Reshaping a minibinder against phosphoglycolate phosphatase

The binder covers a mostly helical surface of phosphoglycolate phosphatase from Lachnospiraceae, where a patch of aromatic side chains lies beside a row of acidic ones. The binder is a 65-residue miniprotein that meets this surface with two helices and the loop between them. All structures and binding effects here are model predictions, and experiments might show something different.

Target sequence: MIKAVVFDLDGTLLNTLDALSYCMSLTMKYFGFKDIDKEHTKYFVGEGAQKFVDRSLIYNGDTHLEFSKEAYEVYNDFFSKYCLVDVKPYEGITELLDELKKLNIKTVVLSNKSQEGVEKNINNIIGENVFDLLYGEREGIPKKPDPTSLNMIIKELGLSKDEILYVGDTATDMLTALAAEVKSVGVLWGFRDKKELRENKADFIINTPEEIIDIIKGI

Starting binder sequence: MDEEMTEEERRRELRERLERLMERLRHLRRELARGGLDPDLARLVMKIIFSIIRRIKEVMEELAQ

Predicted structure:
């Protein structure tokens, strides 16, 4: 029986695309580089802020990453100011979290976003003390798709891998679940498409958050 | 390997890097001169400008060899 659900943040719980794109647009403008469209942004995010910056620089022809450190510092300054702009939960997320609470199922956030960014987004947009654990990127701990953080969450909750459902919208999420030997749910409302989720071995692929309750009851 | 790069290729790459550094420096100076930056961002931009100037000097020294 499922006793905990672990969620990705960007593209799964919260629609952060506009905020992330805006922060990067401001950053690129300061260096005199071209803007990054939202379609490229969807593929550049998910592996941490430094990767997002570096991919944006490479897209602009800075193939040797001459400005990687400086652009990262500028990006983080804009992120601290604008990371919440137009950020909202996806339709059905709030209701899902309420239902999981009624079922006494624990909820956890696991993201490659900075710990501070995770806390700021979740606490301001969804609420404080809604999630049992919030895991962002932390120094010395490998990012997803490395399963280390997910394995640490399972151990901290005192659960077995069969009691965990991992929910995300990208290949990175599906690969994390595979590496941790945890069942995965790929969601279609986020940044990536059904083909990517299927090719990366999602155990379930769903259109609405409500379907997660059906999966839990059917397991 | 870099050690097998011709002297002409090395100098060309240094000149191209110098042009990119100069272009970014000009752009950042214009942004700073426009004003309207909060104090923390202005300080960060100044730090970046000094870093770029140092790199320009290093490239020019290599080209002088």

The target's aromatic patch consists of Y30, F31, F33, F67 and F78. Its acidic row runs through E66, E70, E73 and D77, with K29, K69 and K81 nearby. The starting binder is the first baseline. Each design makes a few swaps in the baseline, is compared with it, and replaces it only if it ranks higher.

1. H27S with L41M is a poorer predicted binder. On the first helix, the binder's H27 lies against the target's Y30, F31 and G32 and hydrogen bonds to the backbone of K29 and G32. Serine keeps those bonds and adds one to Y30, but rests only against F31. On the second helix, M41 keeps the leucine's contacts with target Y30 and F78 and also reaches D77. Losing the histidine ring's surface may be the cost, though the two swaps cannot be separated.

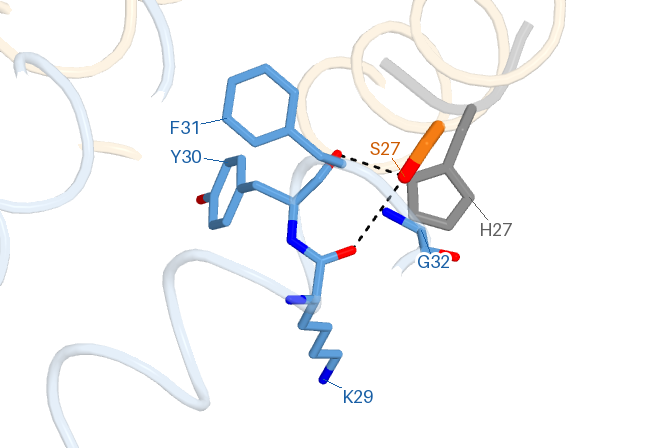
H27S beside target K29, Y30, F31 and G32, with the old side chain gray, the new one orange and the target's residues blue. In every panel, a dashed line is a polar contact in that particular model; the text follows the consensus of the predictions, so the two can differ.

2. L28E with R55L gives a large predicted loss, and no reliable placement on the target emerges. The binder's R55 forms salt bridges with target E66 and E70 and a hydrogen bond to the E66 backbone, none of which a leucine side chain can supply. L28 only grazes target Y30, but glutamate would bring a charge to the aromatic patch. Either swap could be responsible.

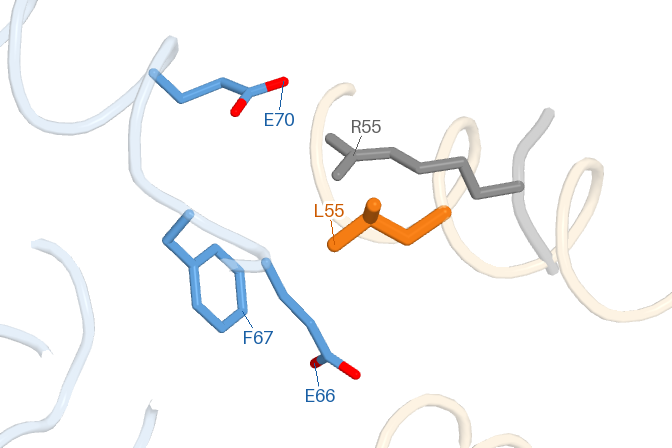
R55L with target E66, F67 and E70.

3. E3P, R34K and S51R together give a large predicted gain. The binder's S51 makes a hydrogen bond to target E70, whereas the longer, positive arginine forms salt bridges with both E70 and E73, despite the like charge of K69 nearby. Position 3 has no lasting target contact before or after, and K34 comes near the target's K29. Elsewhere, binder L28 gains contact with F31, K47 loses its salt bridge to E73, and H27 loses its contacts with K29 and Y30. R51 is the likeliest source of the gain, although it is not tested alone. All three swaps enter the baseline.

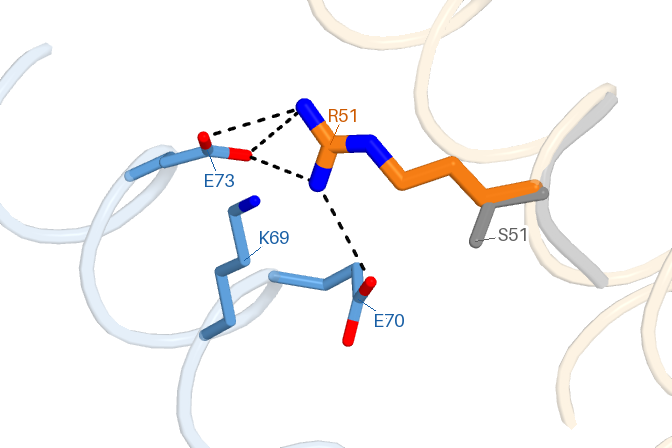
S51R with target K69, E70 and E73.

4. The predicted effect of R17W with V45F is strongly negative, and the binder's position becomes uncertain. Tryptophan cannot replace the salt bridge from binder R17 to target E66. Phenylalanine is much bulkier than V45, which sits against target Y30, so crowding may add to the loss of charge pairing.

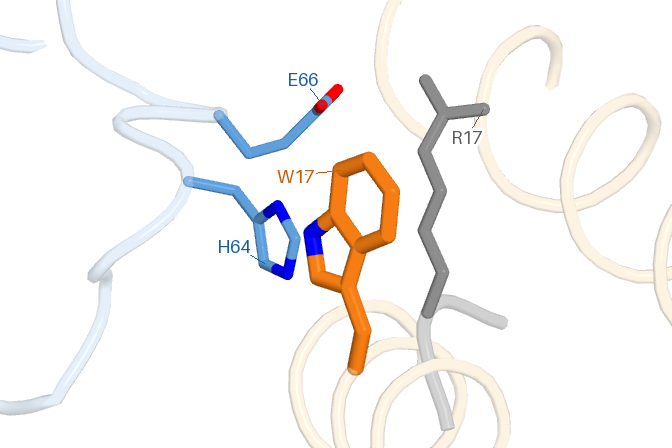
R17W near target H64 and E66.

5. D38E, L41M and I48V are expected to hurt considerably. In the binder's loop, E38 keeps the salt bridge to target K81 and no longer sits close to the like charge of D77. M41 touches D77 and F78, as the baseline's leucine does, while V48 stays against E70 and adds F31. These contacts look harmless and do not explain the loss.

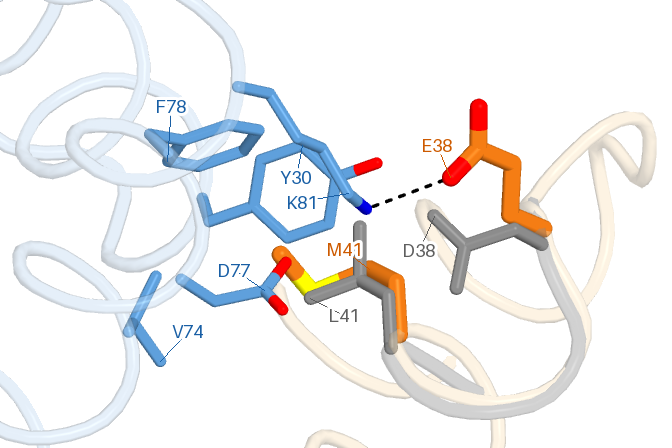
L41M and D38E with target Y30, V74, D77, F78 and K81.

6. L37M, D38N and L41V rank far lower, with no dependable model of the complex. In the baseline, binder L37 leans on target Y30, D38 pairs with K81, and L41 meets D77 and F78. Asparagine removes the charge from that pair, valine shortens the reach toward F78, and methionine is more flexible than the leucine it replaces. Any of these might loosen the region around the loop.

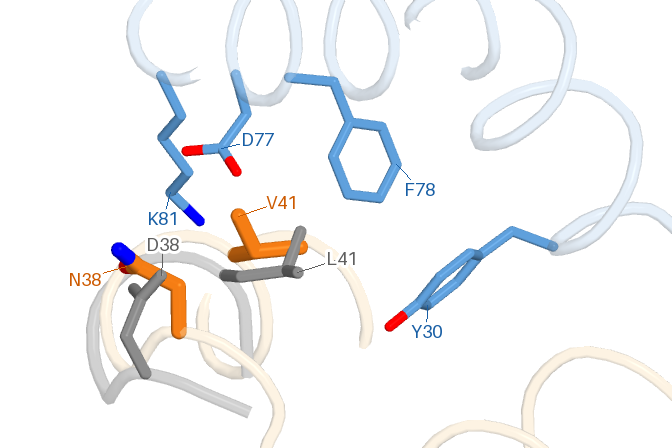
L41V and D38N, laid onto the earlier design's pose, with target Y30, D77, F78 and K81.

7. R17W, E31D and L44F make a much poorer predicted binder, whose docking is unresolved. The binder again gives up the R17 salt bridge to target E66. Aspartate has less length than E31 to lay against target Y30, and phenylalanine needs more room than L44 beside E73 and V74. Both designs containing R17W fare badly, but each has other swaps.

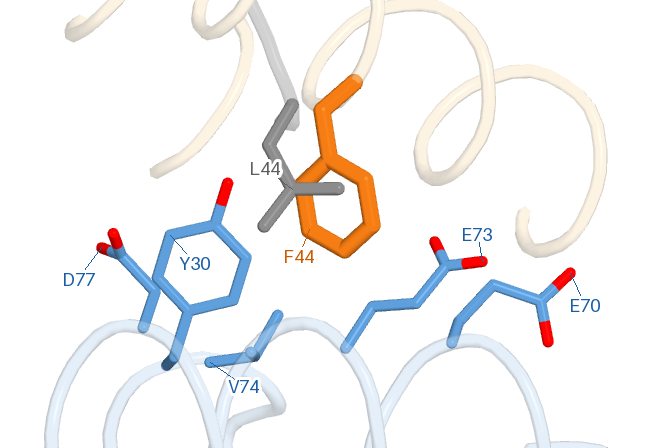
L44F with target Y30, E70, E73, V74 and D77.

8. E31W with I48V brings a large predicted loss, leaving the binding mode unclear. Tryptophan puts a broad, rigid ring where binder E31 lies along target Y30. Valine trims a carbon from I48, which rests against target E70. A small trim can matter in the middle of an interface, though its effect here is mixed with that of the tryptophan.

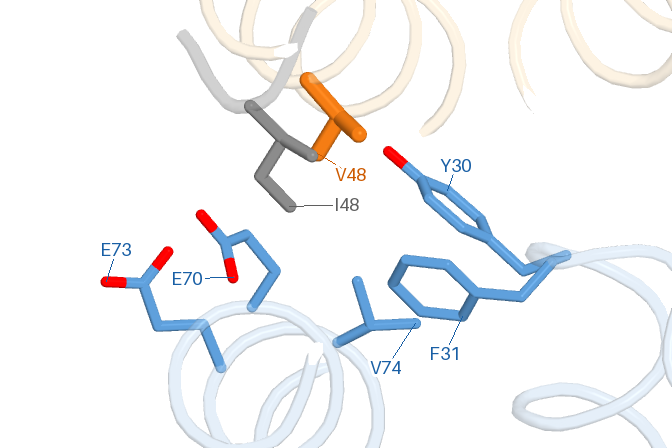
I48V with target Y30, F31, E70, E73 and V74.

9. R17K, L21F and I48M are expected to hurt badly, and the model finds no convincing arrangement. The swaps look conservative, but each alters a shape. Lysine has less reach than binder R17 toward target E66, phenylalanine enlarges L21 beside F67, and methionine replaces the branched I48 next to E70. Keeping the same charge or hydrophobic character is evidently not enough in this combination.

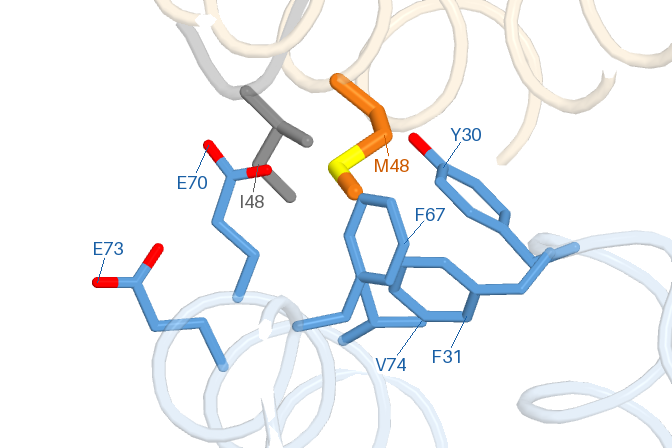
I48M with target Y30, F31, F67, E70, E73 and V74.

10. For L41K with I48F, the predicted effect is sharply negative, and the binder has no well-defined position. Lysine could in principle pair with target D77, but it would also put a charge beside F78, where binder L41 offers a nonpolar surface. The ring at position 48 may be too large for the space isoleucine fills beside target E70.

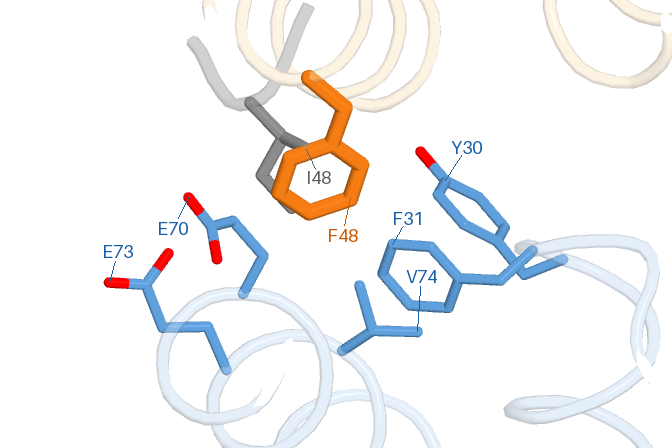
I48F with target Y30, F31, E70, E73 and V74.

11. E31I, L41F and V45L leave predicted binding about the same. Binder I31 and L45 both keep contact with target Y30, and F41 adds Y30 and V74 to the leucine's D77 and F78. Binder H27 gains hydrogen bonds to the backbone of K29 and G32, while L28 loses touch with Y30 and F31. Gains and losses may cancel. These positions can accept other hydrophobic residues, at least together, but the baseline stays as it is.

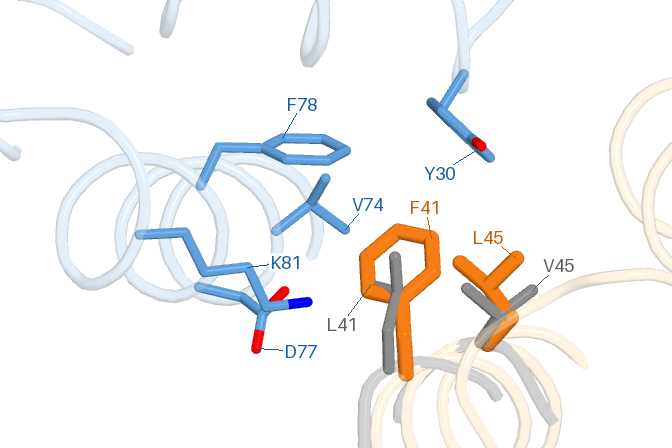
L41F and V45L with target Y30, V74, D77, F78 and K81.

12. I48V with R51Y ranks far lower, and no trustworthy complex is predicted. Tyrosine can donate a hydrogen bond but lacks the charge behind binder R51's salt bridges to target E70 and E73. Valine also shrinks the neighboring contact with E70. The result fits a need for positive charge at position 51, with the caveat that I48V appears in other large losses too.

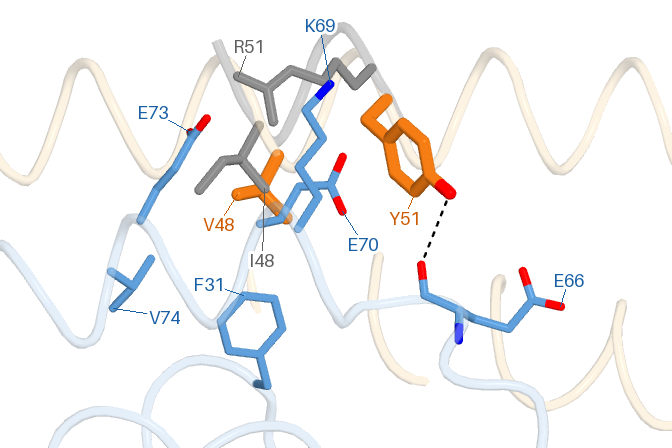
R51Y and I48V with target F31, E66, K69, E70, E73 and V74.

13. R20A with I52F is a better predicted binder. Binder I52 touches only target F67, whereas phenylalanine spans F31, F67 and E70, plausibly filling space at the edge of the aromatic patch. A20 sits against F67, which the arginine hardly reached. Binder R17, L41 and R51 gain close contact with E66, Y30 and E70 respectively, while L21 loses E66. The two swaps share the credit, and both are carried into the baseline.

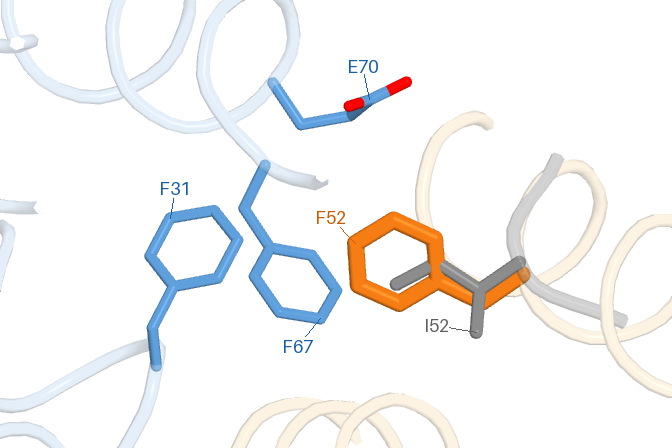
I52F with target F31, F67 and E70.

14. R17G, R24K and E31K produce a large predicted loss, with no settled binding geometry. Binder R24 lies across target F31, F33 and F67 and hydrogen bonds to the F31 backbone. Lysine keeps its charge but lacks the flat guanidinium group that suits aromatic neighbors. Glycine removes the R17 salt bridge to E66 and may destabilize the helix, while K31 reverses the charge beside target Y30.

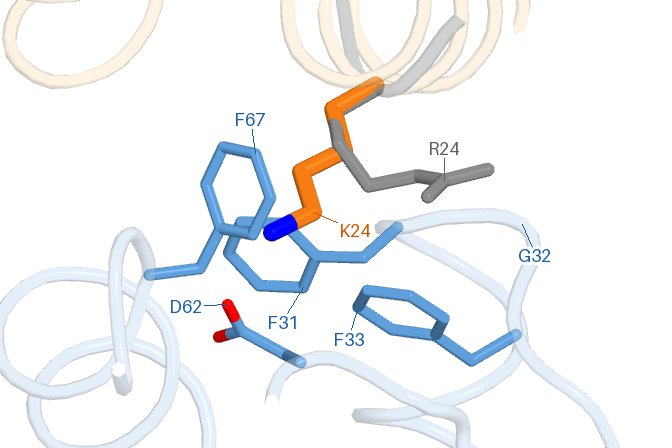
R24K, laid onto the earlier design's pose, with target F31, G32, F33, D62 and F67.

15. E31Q with F52Y is a far poorer predicted binder, and its placement is in doubt. Glutamine keeps the size of binder E31 beside target Y30 but drops its charge. Tyrosine adds a hydroxyl to the ring that fits among target F31, F67 and E70. That hydroxyl may lack room or a hydrogen-bond partner, although the glutamine could also contribute.

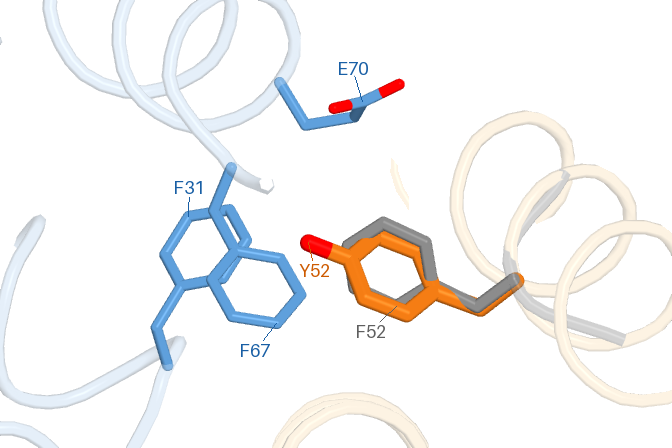
F52Y, laid onto the earlier design's pose, with target F31, F67 and E70.

16. E31Y with L41W is expected to hurt substantially. Binder Y31 still meets target Y30, and W41 adds V74 to the leucine's contacts with Y30, D77 and F78. However, binder L37 loses Y30, and K34 and D38 no longer sit near K29 and D77. The two large rings may displace the loop, so a wider contact need not mean a better fit.

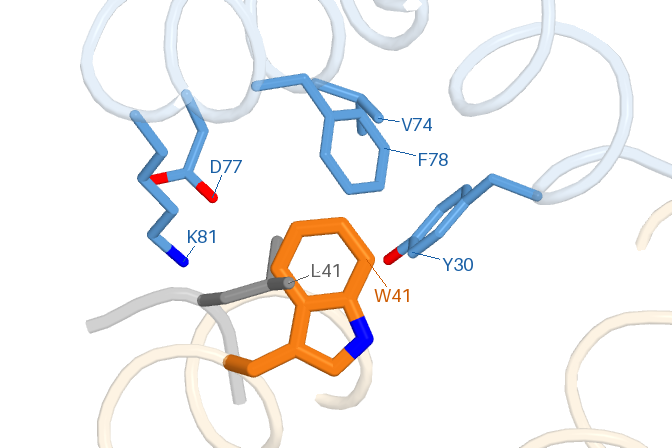
L41W with target Y30, V74, D77, F78 and K81.

17. V45K with F52L ranks much lower. Binder K45 keeps the valine's contact with target Y30 and adds a backbone hydrogen bond, but it brings a charge into the aromatic patch. L52 touches only F67, giving up the phenylalanine's reach to F31 and E70. Binder L28 loses F31 and E31 loses Y30. New hydrogen bonds from R24 and H27 to the target backbone apparently do not make up for the thinner nonpolar contact.

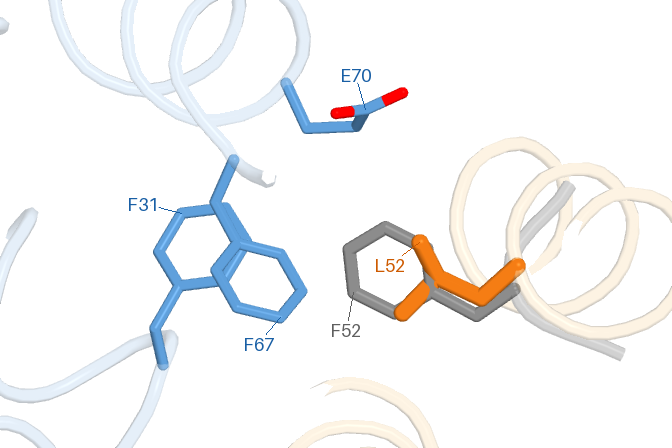
F52L with target F31, F67 and E70.

18. The predicted effect of R51L with R55K is heavily negative, and the model cannot place the binder with confidence. Leucine cannot form binder R51's salt bridges to target E70 and E73. Lysine remains positive but has fewer hydrogen-bond donors than R55, which engages E70 and both the side chain and backbone of E66. Both swaps probably weaken the hold on the acidic row.

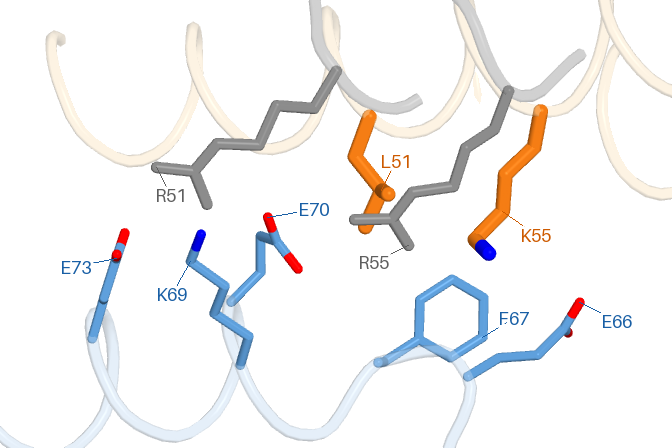
R51L and R55K with target E66, F67, K69, E70 and E73.

The best design overall is design 13, which carries E3P, R20A, R34K, S51R and I52F. It is a far better predicted binder than the start, and its interface is modelled with confidence.

Final binder sequence: MDPEMTEEERRRELRERLEALMERLRHLRRELAKGGLDPDLARLVMKIIFRFIRRIKEVMEELAQ

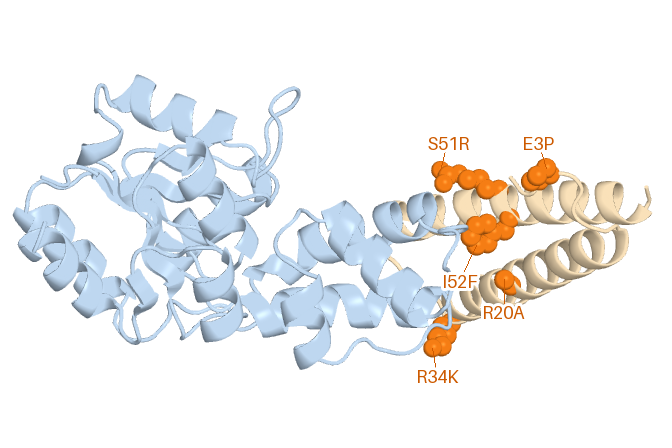
The final complex, with the target pale blue, the binder pale orange and the side chains that differ from the start as orange spheres.

The predictions favor a binder that answers the target's acidic row with arginines: R17 at E66, R55 at E66 and E70, and R51 at E70 and E73. Binder R24 covers F31, F33 and F67, and D38 pairs with K81. Every design that replaces one of these residues ranks far lower, even with lysine for arginine, although no swap is tested alone.

Over the aromatic patch, the predictions favor nonpolar side chains of well-matched size. Phenylalanine at binder position 52 and isoleucine at 48 meet target F31 and E70, while F52, A20 and L21 cover F67. Binder L28, L37, L41 and V45 surround Y30 together with E31, and L44 rests against E73 and V74. Positions 31, 41 and 45 allow some latitude, taking isoleucine, phenylalanine and leucine together with little predicted change.

The changes to avoid, as far as these combined swaps show, are removing the arginines, replacing I48, adding charges at 28, 41 or 45, placing tryptophan at 31 or 41, and exchanging F52 for leucine or tyrosine.